Interviewer: The target is methionine--tRNA ligase from the PVC group: MVTLEEFKKLDLRVATVRSVKDHPNADKLYLLTVDLGDETREIVAGIKPHYRAEELTGKSVIVVCNLEPALIRGVESRGMLLAAKDDRVLGILTLDRDIRPGSRVS

The starting binder is: RSIEELVAELIELVENGIPPHATIYEIKELGPGALPEAAILFFKEYAQDPDVTREEAKEAAIDIAMNMLRLGLISKEEYEAAKREILSQ

Computed backbone of the complex, before any changes:
């Protein structure tokens, strides 16, 4: 069981994907530059087999912003993109309406 | 879970761009020496993937050990020893 107070410790925010690059060292990874309104960040995400770069650029995504940075295949990742998958597909979490980058998610 | 199962999970996390930190903490609970051993085993298992070069597997394993060091879960001496072992392969 997780309490509402524990859930609120996560810093979940809306971000806009500003650019997408291939990871220099890994075939399945993208480097996403995401806009959080008051800053941008680089995040490593293993969604390349499921998304072309052009369909990601400009997309609203949900990011965990208060994770400890991680070194992933030689690149520092400063957050985590939220996605879900089942047996058939992987889908990144997005919004069905336009909401400003940096807005808190609850 | 066994060290082998946890290392398989580390490989999956790295391939999906997911921070490995929770799995690293679980490996620590296996006992003294488990973390450096896991980094070396990570290299050995990841190098078996035909889509991964041996040098890529070494670099990824050293990154896992560096994450352990940055979290304060292994000493600099343990990190350097694991790195030497990985590079000697």
């Amino acid at each position: 069981m997780v309490t509402l107070e524990e859930f609120k410790k996560l810093d979940l925010r809306v971000a806009t994907v500003r650019s997408v690059k291939d990871h220099p060292n890994a075939d399945k990874l993208y480097l996403l530059t995401v806009d959080l309104g008051d800053e941008t960040r680089e995040i490593v995400a293993g969604i390349k087999p499921h998304y072309r770069a052009e369909e990601l650029t400009g997309k609203s995504v949900i990011v965990v912003c208060n994770l400890e940075p991680a070194l992933i295949r030689g690149v520092e990742s400063r957050g985590m993109l939220l996605a879900a998958k089942d047996d058939r597909v992987l889908g990144i979490l997005t919004l069905d309406r336009d909401i400003r980058p940096g807005s808190r998610v609850s | 879970r066994s060290i082998e199962e946890l290392v398989a999970e580390l490989i999956e996390l790295v391939e999906n761009g997911i921070p490995p930190h929770a799995t690293i903490y679980e490996i620590k609970e296996l006992g003294p020496g488990a973390l450096p051993e896991a980094a070396i085993l990570f290299f050995k298992e990841y190098a078996q993937d035909p889509d991964v070069t041996r040098e890529e597997a070494k670099e990824a394993a050293i990154d896992i050990a560096m994450n352990m060091l940055r979290l304060g879960l292994i000493s600099k001496e343990e990190y350097e020893a694991a790195k030497r072992e990985i590079l000697s392969q």

Designer: All structures and binding outcomes here are computed predictions, not measurements.

Interviewer: The first variant changes the binder's E to D at position 12 and D to L at 63. E12 has no steady contact; D63 lies against target L71 and hydrogen-bonds to the target's G74 backbone. Does this sacrifice binding strength?

Designer: Yes, predicted strength falls sharply, and no reliable bound arrangement emerges. Leucine cannot make D63's hydrogen bond, a plausible cause, though position 12 may contribute.

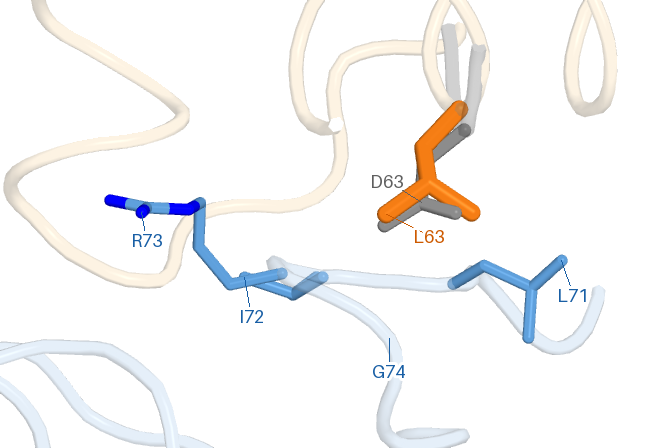
Binder D (gray) to L (orange) at position 63, with target L71, I72, R73 and G74 (blue). Here and below, any dashes link polar atoms that lie close in one sampled model; the text goes by what most predictions agree on, which may be fewer bonds.

Interviewer: Binder N67, in helix 4, touches target L71 and hydrogen-bonds to its backbone. Should N to F at position 67 bind worse?

Designer: Yes, it is predicted to bind worse. The ring rests on target A70 and L71, but that probably cannot repay the missing hydrogen bond. Binder Y46 also loses its bond to target R73, and binder D63 its packing against target L71.

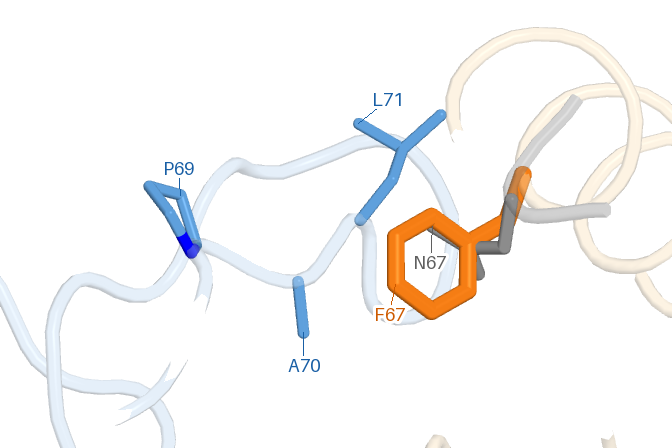
Binder N to F at position 67, with target P69, A70 and L71.

Interviewer: Binder N16, in helix 1, bonds backbone to backbone with target G46; binder Y25, in helix 2, has no steady partner. Would N to E at position 16 with Y to R at 25 disrupt binding?

Designer: No, modelled binding improves, making this the incumbent, the design later variants build on. E16 keeps the backbone bond and forms a salt bridge with target K85, while R25 bridges to target E68. Either charge pair could explain the gain.

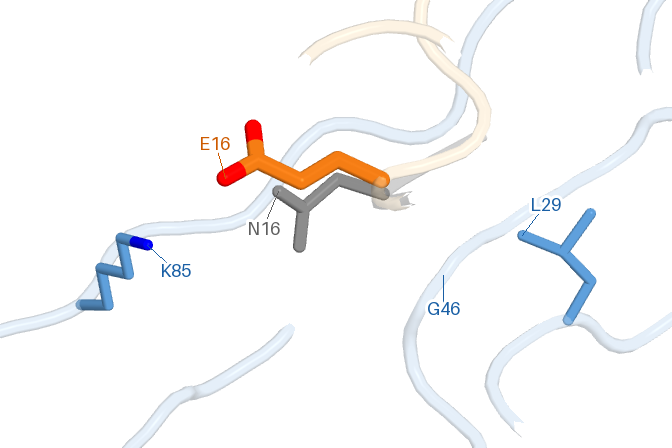
Binder N to E at position 16, with target L29, G46 and K85.

Interviewer: Binder E15 grazes target K28, L29 and G46, next to E16's new bridge. True or false: E to Y at position 15 with E to Q at 16 would favor binding.

Designer: False; predicted binding weakens. Y15 only grazes the same residues. Neutral Q16 loses the bridge, and binder E56 loses one to target R73, so reduced charge pairing may be responsible.

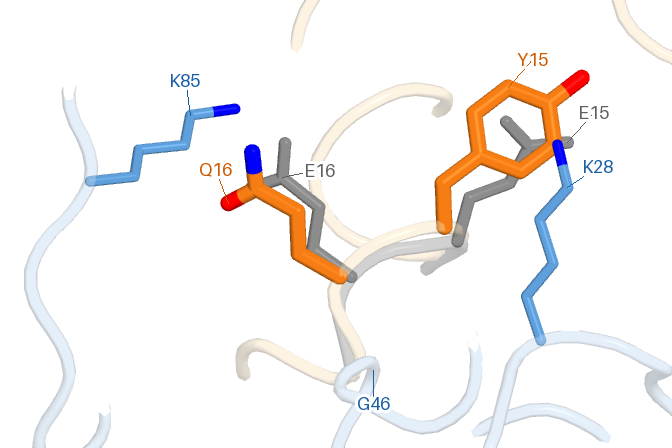
Binder E to Y at position 15 and E to Q at 16, with target K28, G46 and K85.

Interviewer: Binder H21 touches target E68 and A70 and bonds to the P69 backbone. Does H to E at position 21, with E to W at the bridging position 16, strengthen the hold?

Designer: No, computed binding gets far weaker. W16 lies against target G46, K85 and L90 without a bridge. E21 keeps only its contact with target E68, which it may repel, and binder R25's bridge disappears too.

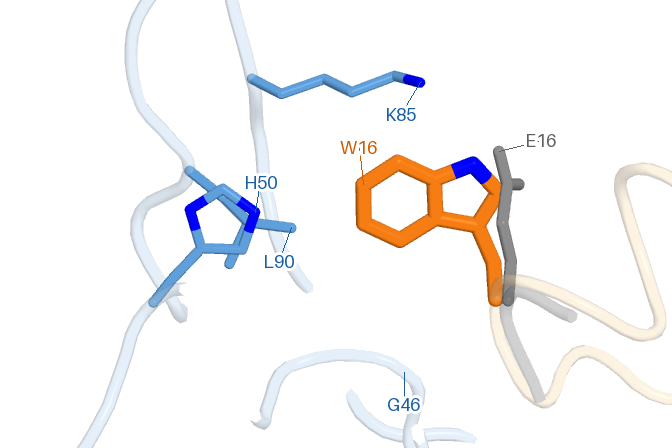
Binder E to W at position 16, with target G46, H50, K85 and L90.

Interviewer: Suppose the incumbent acquires E to I at the lightly engaged position 15, and D to R at 63, which holds target L71 and G74. Which way would binding move?

Designer: Steeply downward, in the prediction, with no dependable pose. A long, positive arginine may not fit aspartate's place, though the two replacements aren't separated.

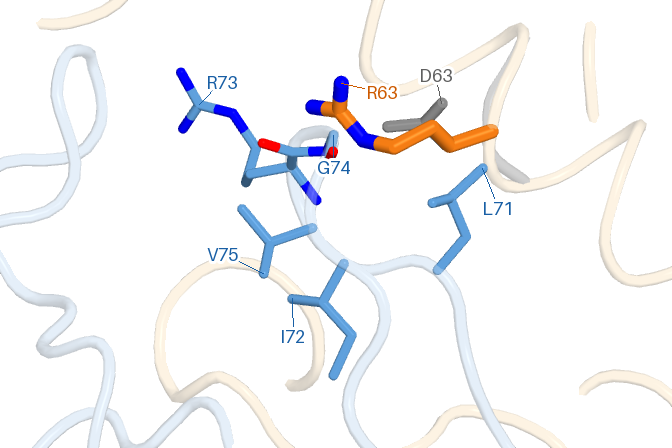
Binder D to R at position 63, overlaid on the earlier pose, with target L71 through V75.

Interviewer: Binder loop residue I18 brushes target I72 and M80. Does I to M at position 18, with the bridging E back to N at 16, sacrifice strength?

Designer: Yes, predicted strength drops. M18 settles against target M80, but the bridge to target K85 goes, and binder P19 leaves target A70. Those losses seem to outweigh the new packing.

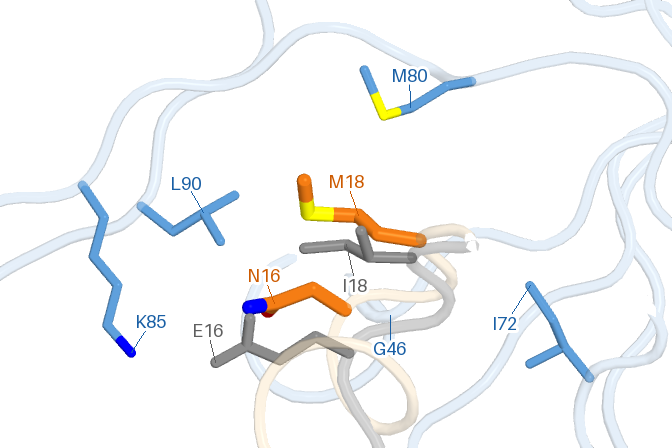
Binder E to N at position 16 and I to M at 18, with target G46, I72, M80 and K85.

Interviewer: Binder E16 holds target G46 and K85, while binder P20 skims target A70. Should E to P at position 16 with P to A at 20 bind worse?

Designer: Yes, far worse by prediction, with no trustworthy pose. Proline lacks a backbone NH and may distort helix 1 where it meets the target.

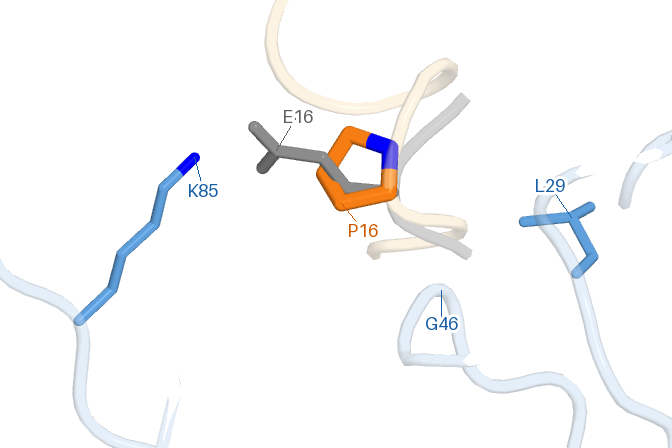
Binder E to P at position 16, with target L29, G46 and K85.

Interviewer: Binder E16 and R70 pair with target K85 and E76, respectively. Would E to D at position 16 with R to E at 70 disrupt binding?

Designer: Yes, modelled binding declines. D16 keeps both the backbone bond and the bridge, whereas E70 has no steady contact. That points toward the charge reversal facing target E76.

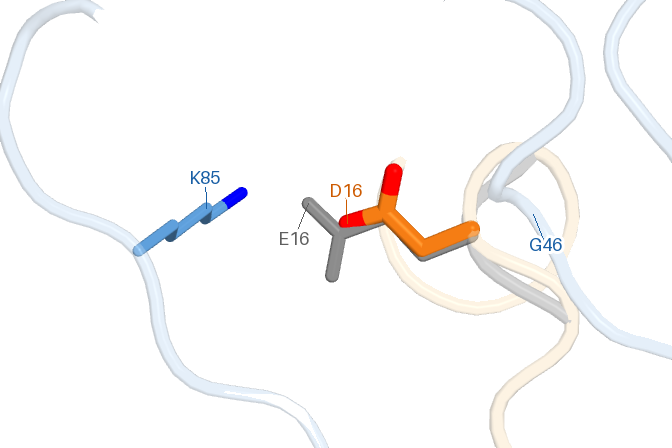
Binder E to D at position 16, with target G46 and K85.

Interviewer: Binder R25 pairs with target E68; binder E56, in helix 4, touches target N25 and bridges to R73. True or false: R to K at position 25 with E to F at 56 would favor binding.

Designer: False; predicted binding is far weaker, and the binder's placement becomes uncertain. Lysine's shorter reach or phenylalanine's bulk could be responsible.

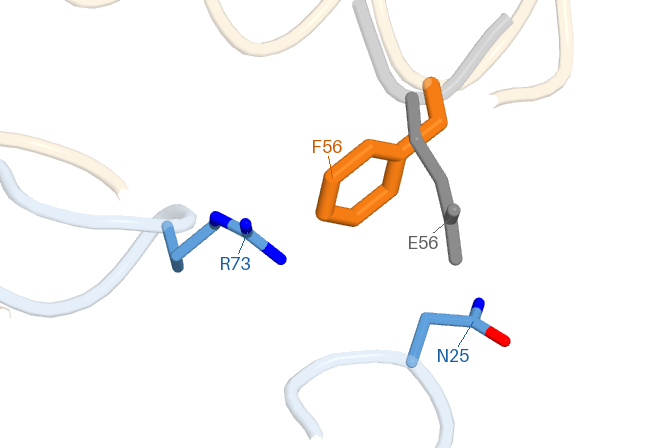
Binder E to F at position 56, with target N25 and R73.

Interviewer: Does E to I at that same position 56 strengthen the hold, together with L to A at 10, which has no steady target contact?

Designer: Yes, computed binding strengthens, and both replacements enter the incumbent. A10 stays off the target, and I56 touches target N25 without the bridge. That bridge seems dispensable, but the contacts don't explain the gain.

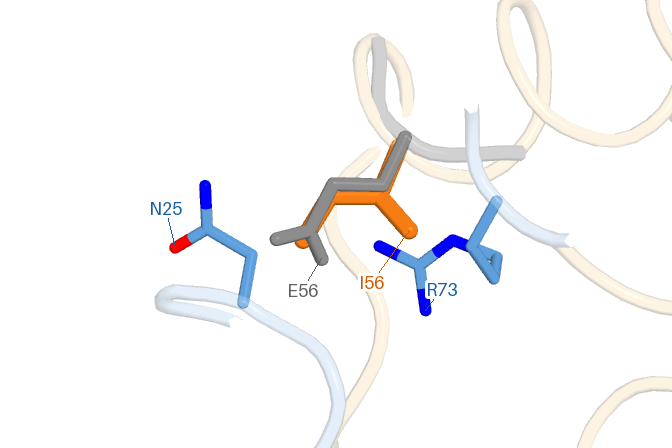
Binder E to I at position 56, with target N25 and R73.

Interviewer: In this incumbent, V14 rests on target R73, and E16 shows only its backbone bond to target G46. Where would V to Y at position 14 with E to H at 16 move binding?

Designer: Far downward, in the model. Y14 adds contact with target I72 and a bond to the R73 backbone, H16 keeps its backbone bond, and binder E15 bridges to target K28. These contacts leave the drop unexplained.

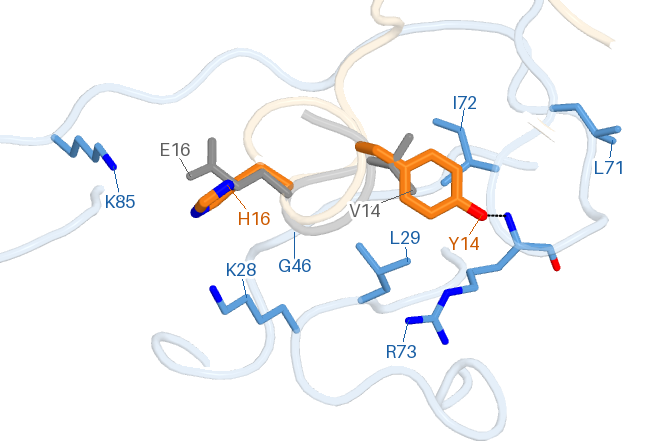
Binder V to Y at position 14 and E to H at 16, with target K28, G46, I72 and R73.

Interviewer: The binder's own L71 just reaches target E68. Does L to F at position 71 sacrifice strength?

Designer: Yes, the predicted loss is large. F71 presses against target E68, and binder H21 trades target P69 and A70 for a bond to the E68 backbone. Binder I56 leaves target N25, although binder E15 gains a bridge to target R73. The larger ring may shift the binder's seating.

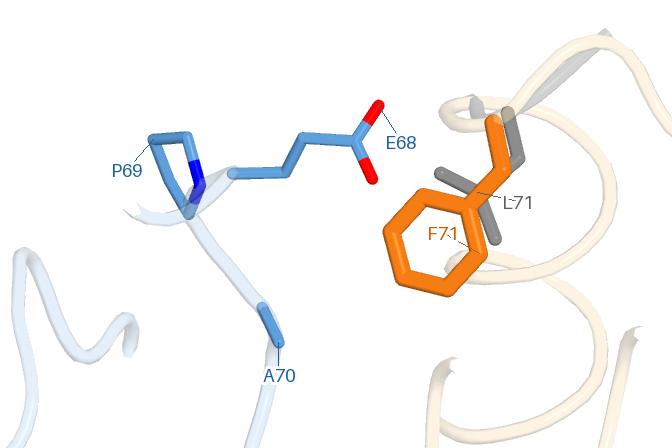
Binder L to F at position 71, with target E68, P69 and A70.

Interviewer: Binder L30, in helix 2, makes no lasting target contact. Should L to M at position 30 bind worse?

Designer: No, it is predicted to bind better and becomes the incumbent. M30 also stays off the target, but binder E15 and A60 now lie against target R73, E15 with a salt bridge, while binder D63 loses a bond to that residue's backbone. The effect is presumably indirect, perhaps through internal repacking.

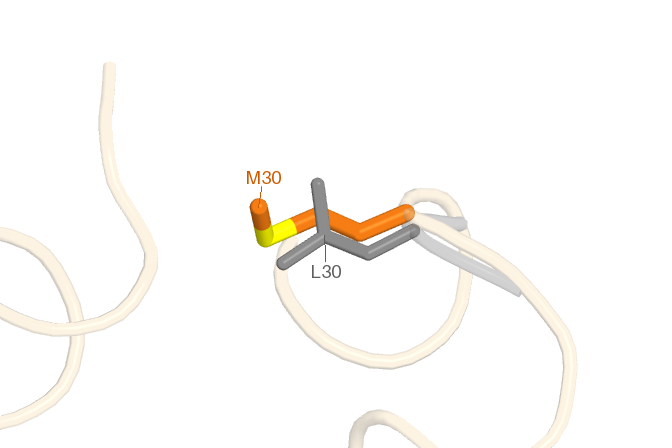
Binder L to M at position 30, with no target residue near enough to draw.

Interviewer: Would E to Q at position 15, now paired with target R73, and D to E at 63, still holding target L71 and G74, disrupt binding?

Designer: Yes, predicted binding suffers severely, with no convincing pose. One replacement removes a charge, and the other lengthens a side chain whose reach may need to be exact. Either could matter.

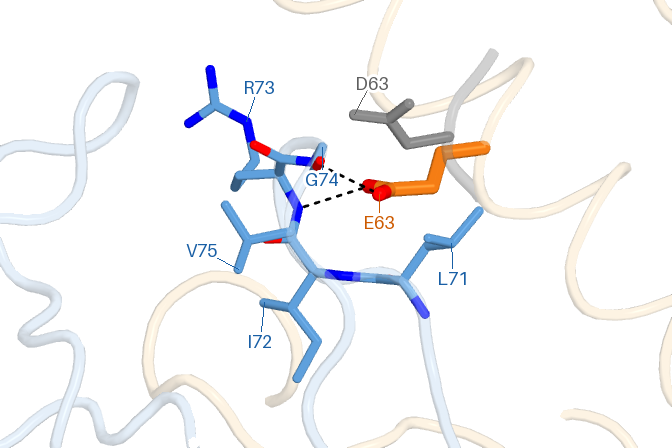
Binder D to E at position 63, with target L71 through V75.

Interviewer: Binder E16 again holds both target G46 and K85, and binder L71 grazes target E68. True or false: E to F at position 16 with L to H at 71 would favor binding.

Designer: False; computed binding is far poorer, without a reliable pose. Phenylalanine cannot form the bridge, and a ring at 71 may again fit badly.

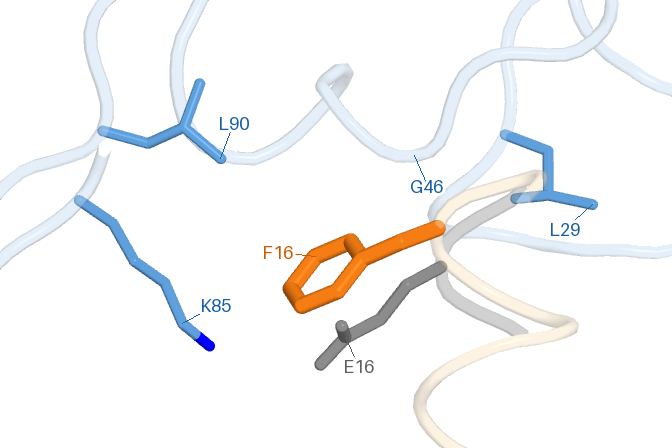
Binder E to F at position 16, with target L29, G46, K85 and L90.

Interviewer: Does E to Q at position 15 with E to L at 16, replacing the partners of target R73 and K85, strengthen the hold?

Designer: No, predicted binding gets much weaker. L16 keeps the backbone bond, but both bridges vanish, the likeliest cause. At target R73, binder A60 loses contact while binder D63 regains its bond.

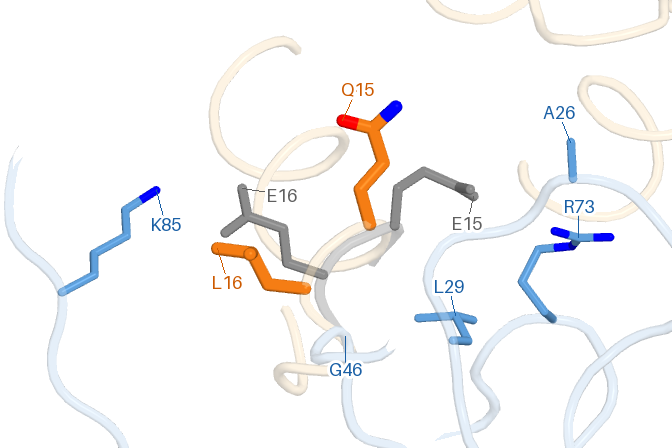
Binder E to Q at position 15 and E to L at 16, with target G46, R73 and K85.

Interviewer: Binder I56 rests on target N25, which binder E59 only brushes. Where would I to T at position 56 with E to N at 59 move binding?

Designer: Downward, by prediction. T56 merely grazes target R73, N59 has no steady contact, and binder E15 and A60 stop packing against that arginine. The smaller threonine may support this patch less well.

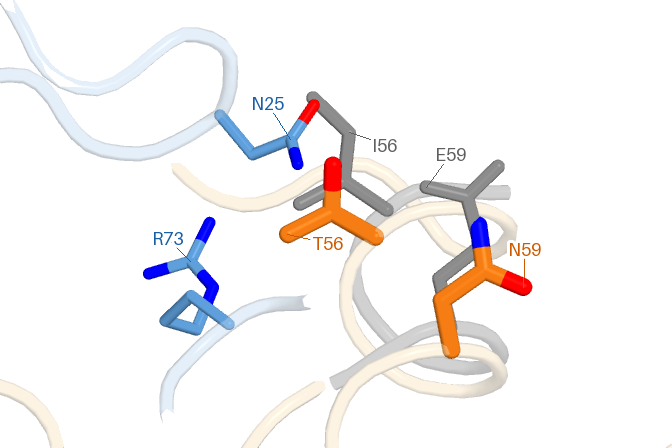
Binder I to T at position 56 and E to N at 59, with target N25 and R73.

Interviewer: Which design is best overall?

Designer: The incumbent carrying A10, E16, R25, M30 and I56, which has a confidently modelled interface and is predicted to bind far better than the start: RSIEELVAEAIELVEEGIPPHATIREIKEMGPGALPEAAILFFKEYAQDPDVTREIAKEAAIDIAMNMLRLGLISKEEYEAAKREILSQ

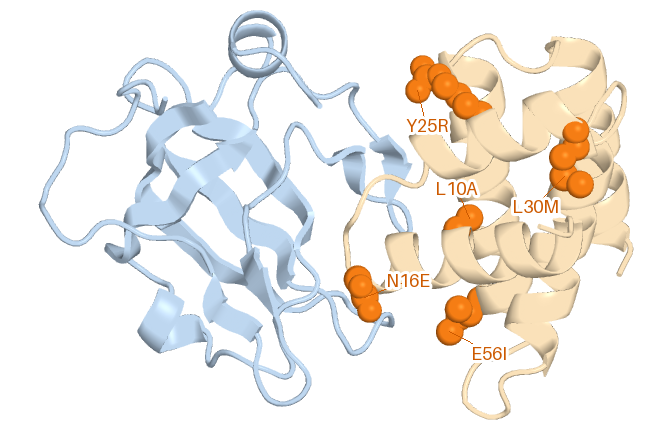
The final complex, with the target pale blue, the binder pale orange and the changed side chains as orange spheres.

Interviewer: What does this target want from a binder?

Designer: The predictions favor complementary charges: acidic side chains at binder positions 15 and 16 facing target R73 and K85, and arginines at 25 and 70 facing target E68 and E76. They also favor polar side chains that bond to the target's backbone, with binder H21, D63 and N67 reaching target P69, G74 and L71. Nonpolar packing completes the interface: binder V14 and A60 on target R73, and binder P19, I56 and M66 on target A70, N25 and L71, respectively.

They disfavor phenylalanine at binder position 67 or 71, despite the added contact. Variants that remove the charge at 15 or 16, reverse it at 70, replace D63 or H21, or put an aromatic ring at 14 or 56 also fare worse, though that evidence comes from paired replacements.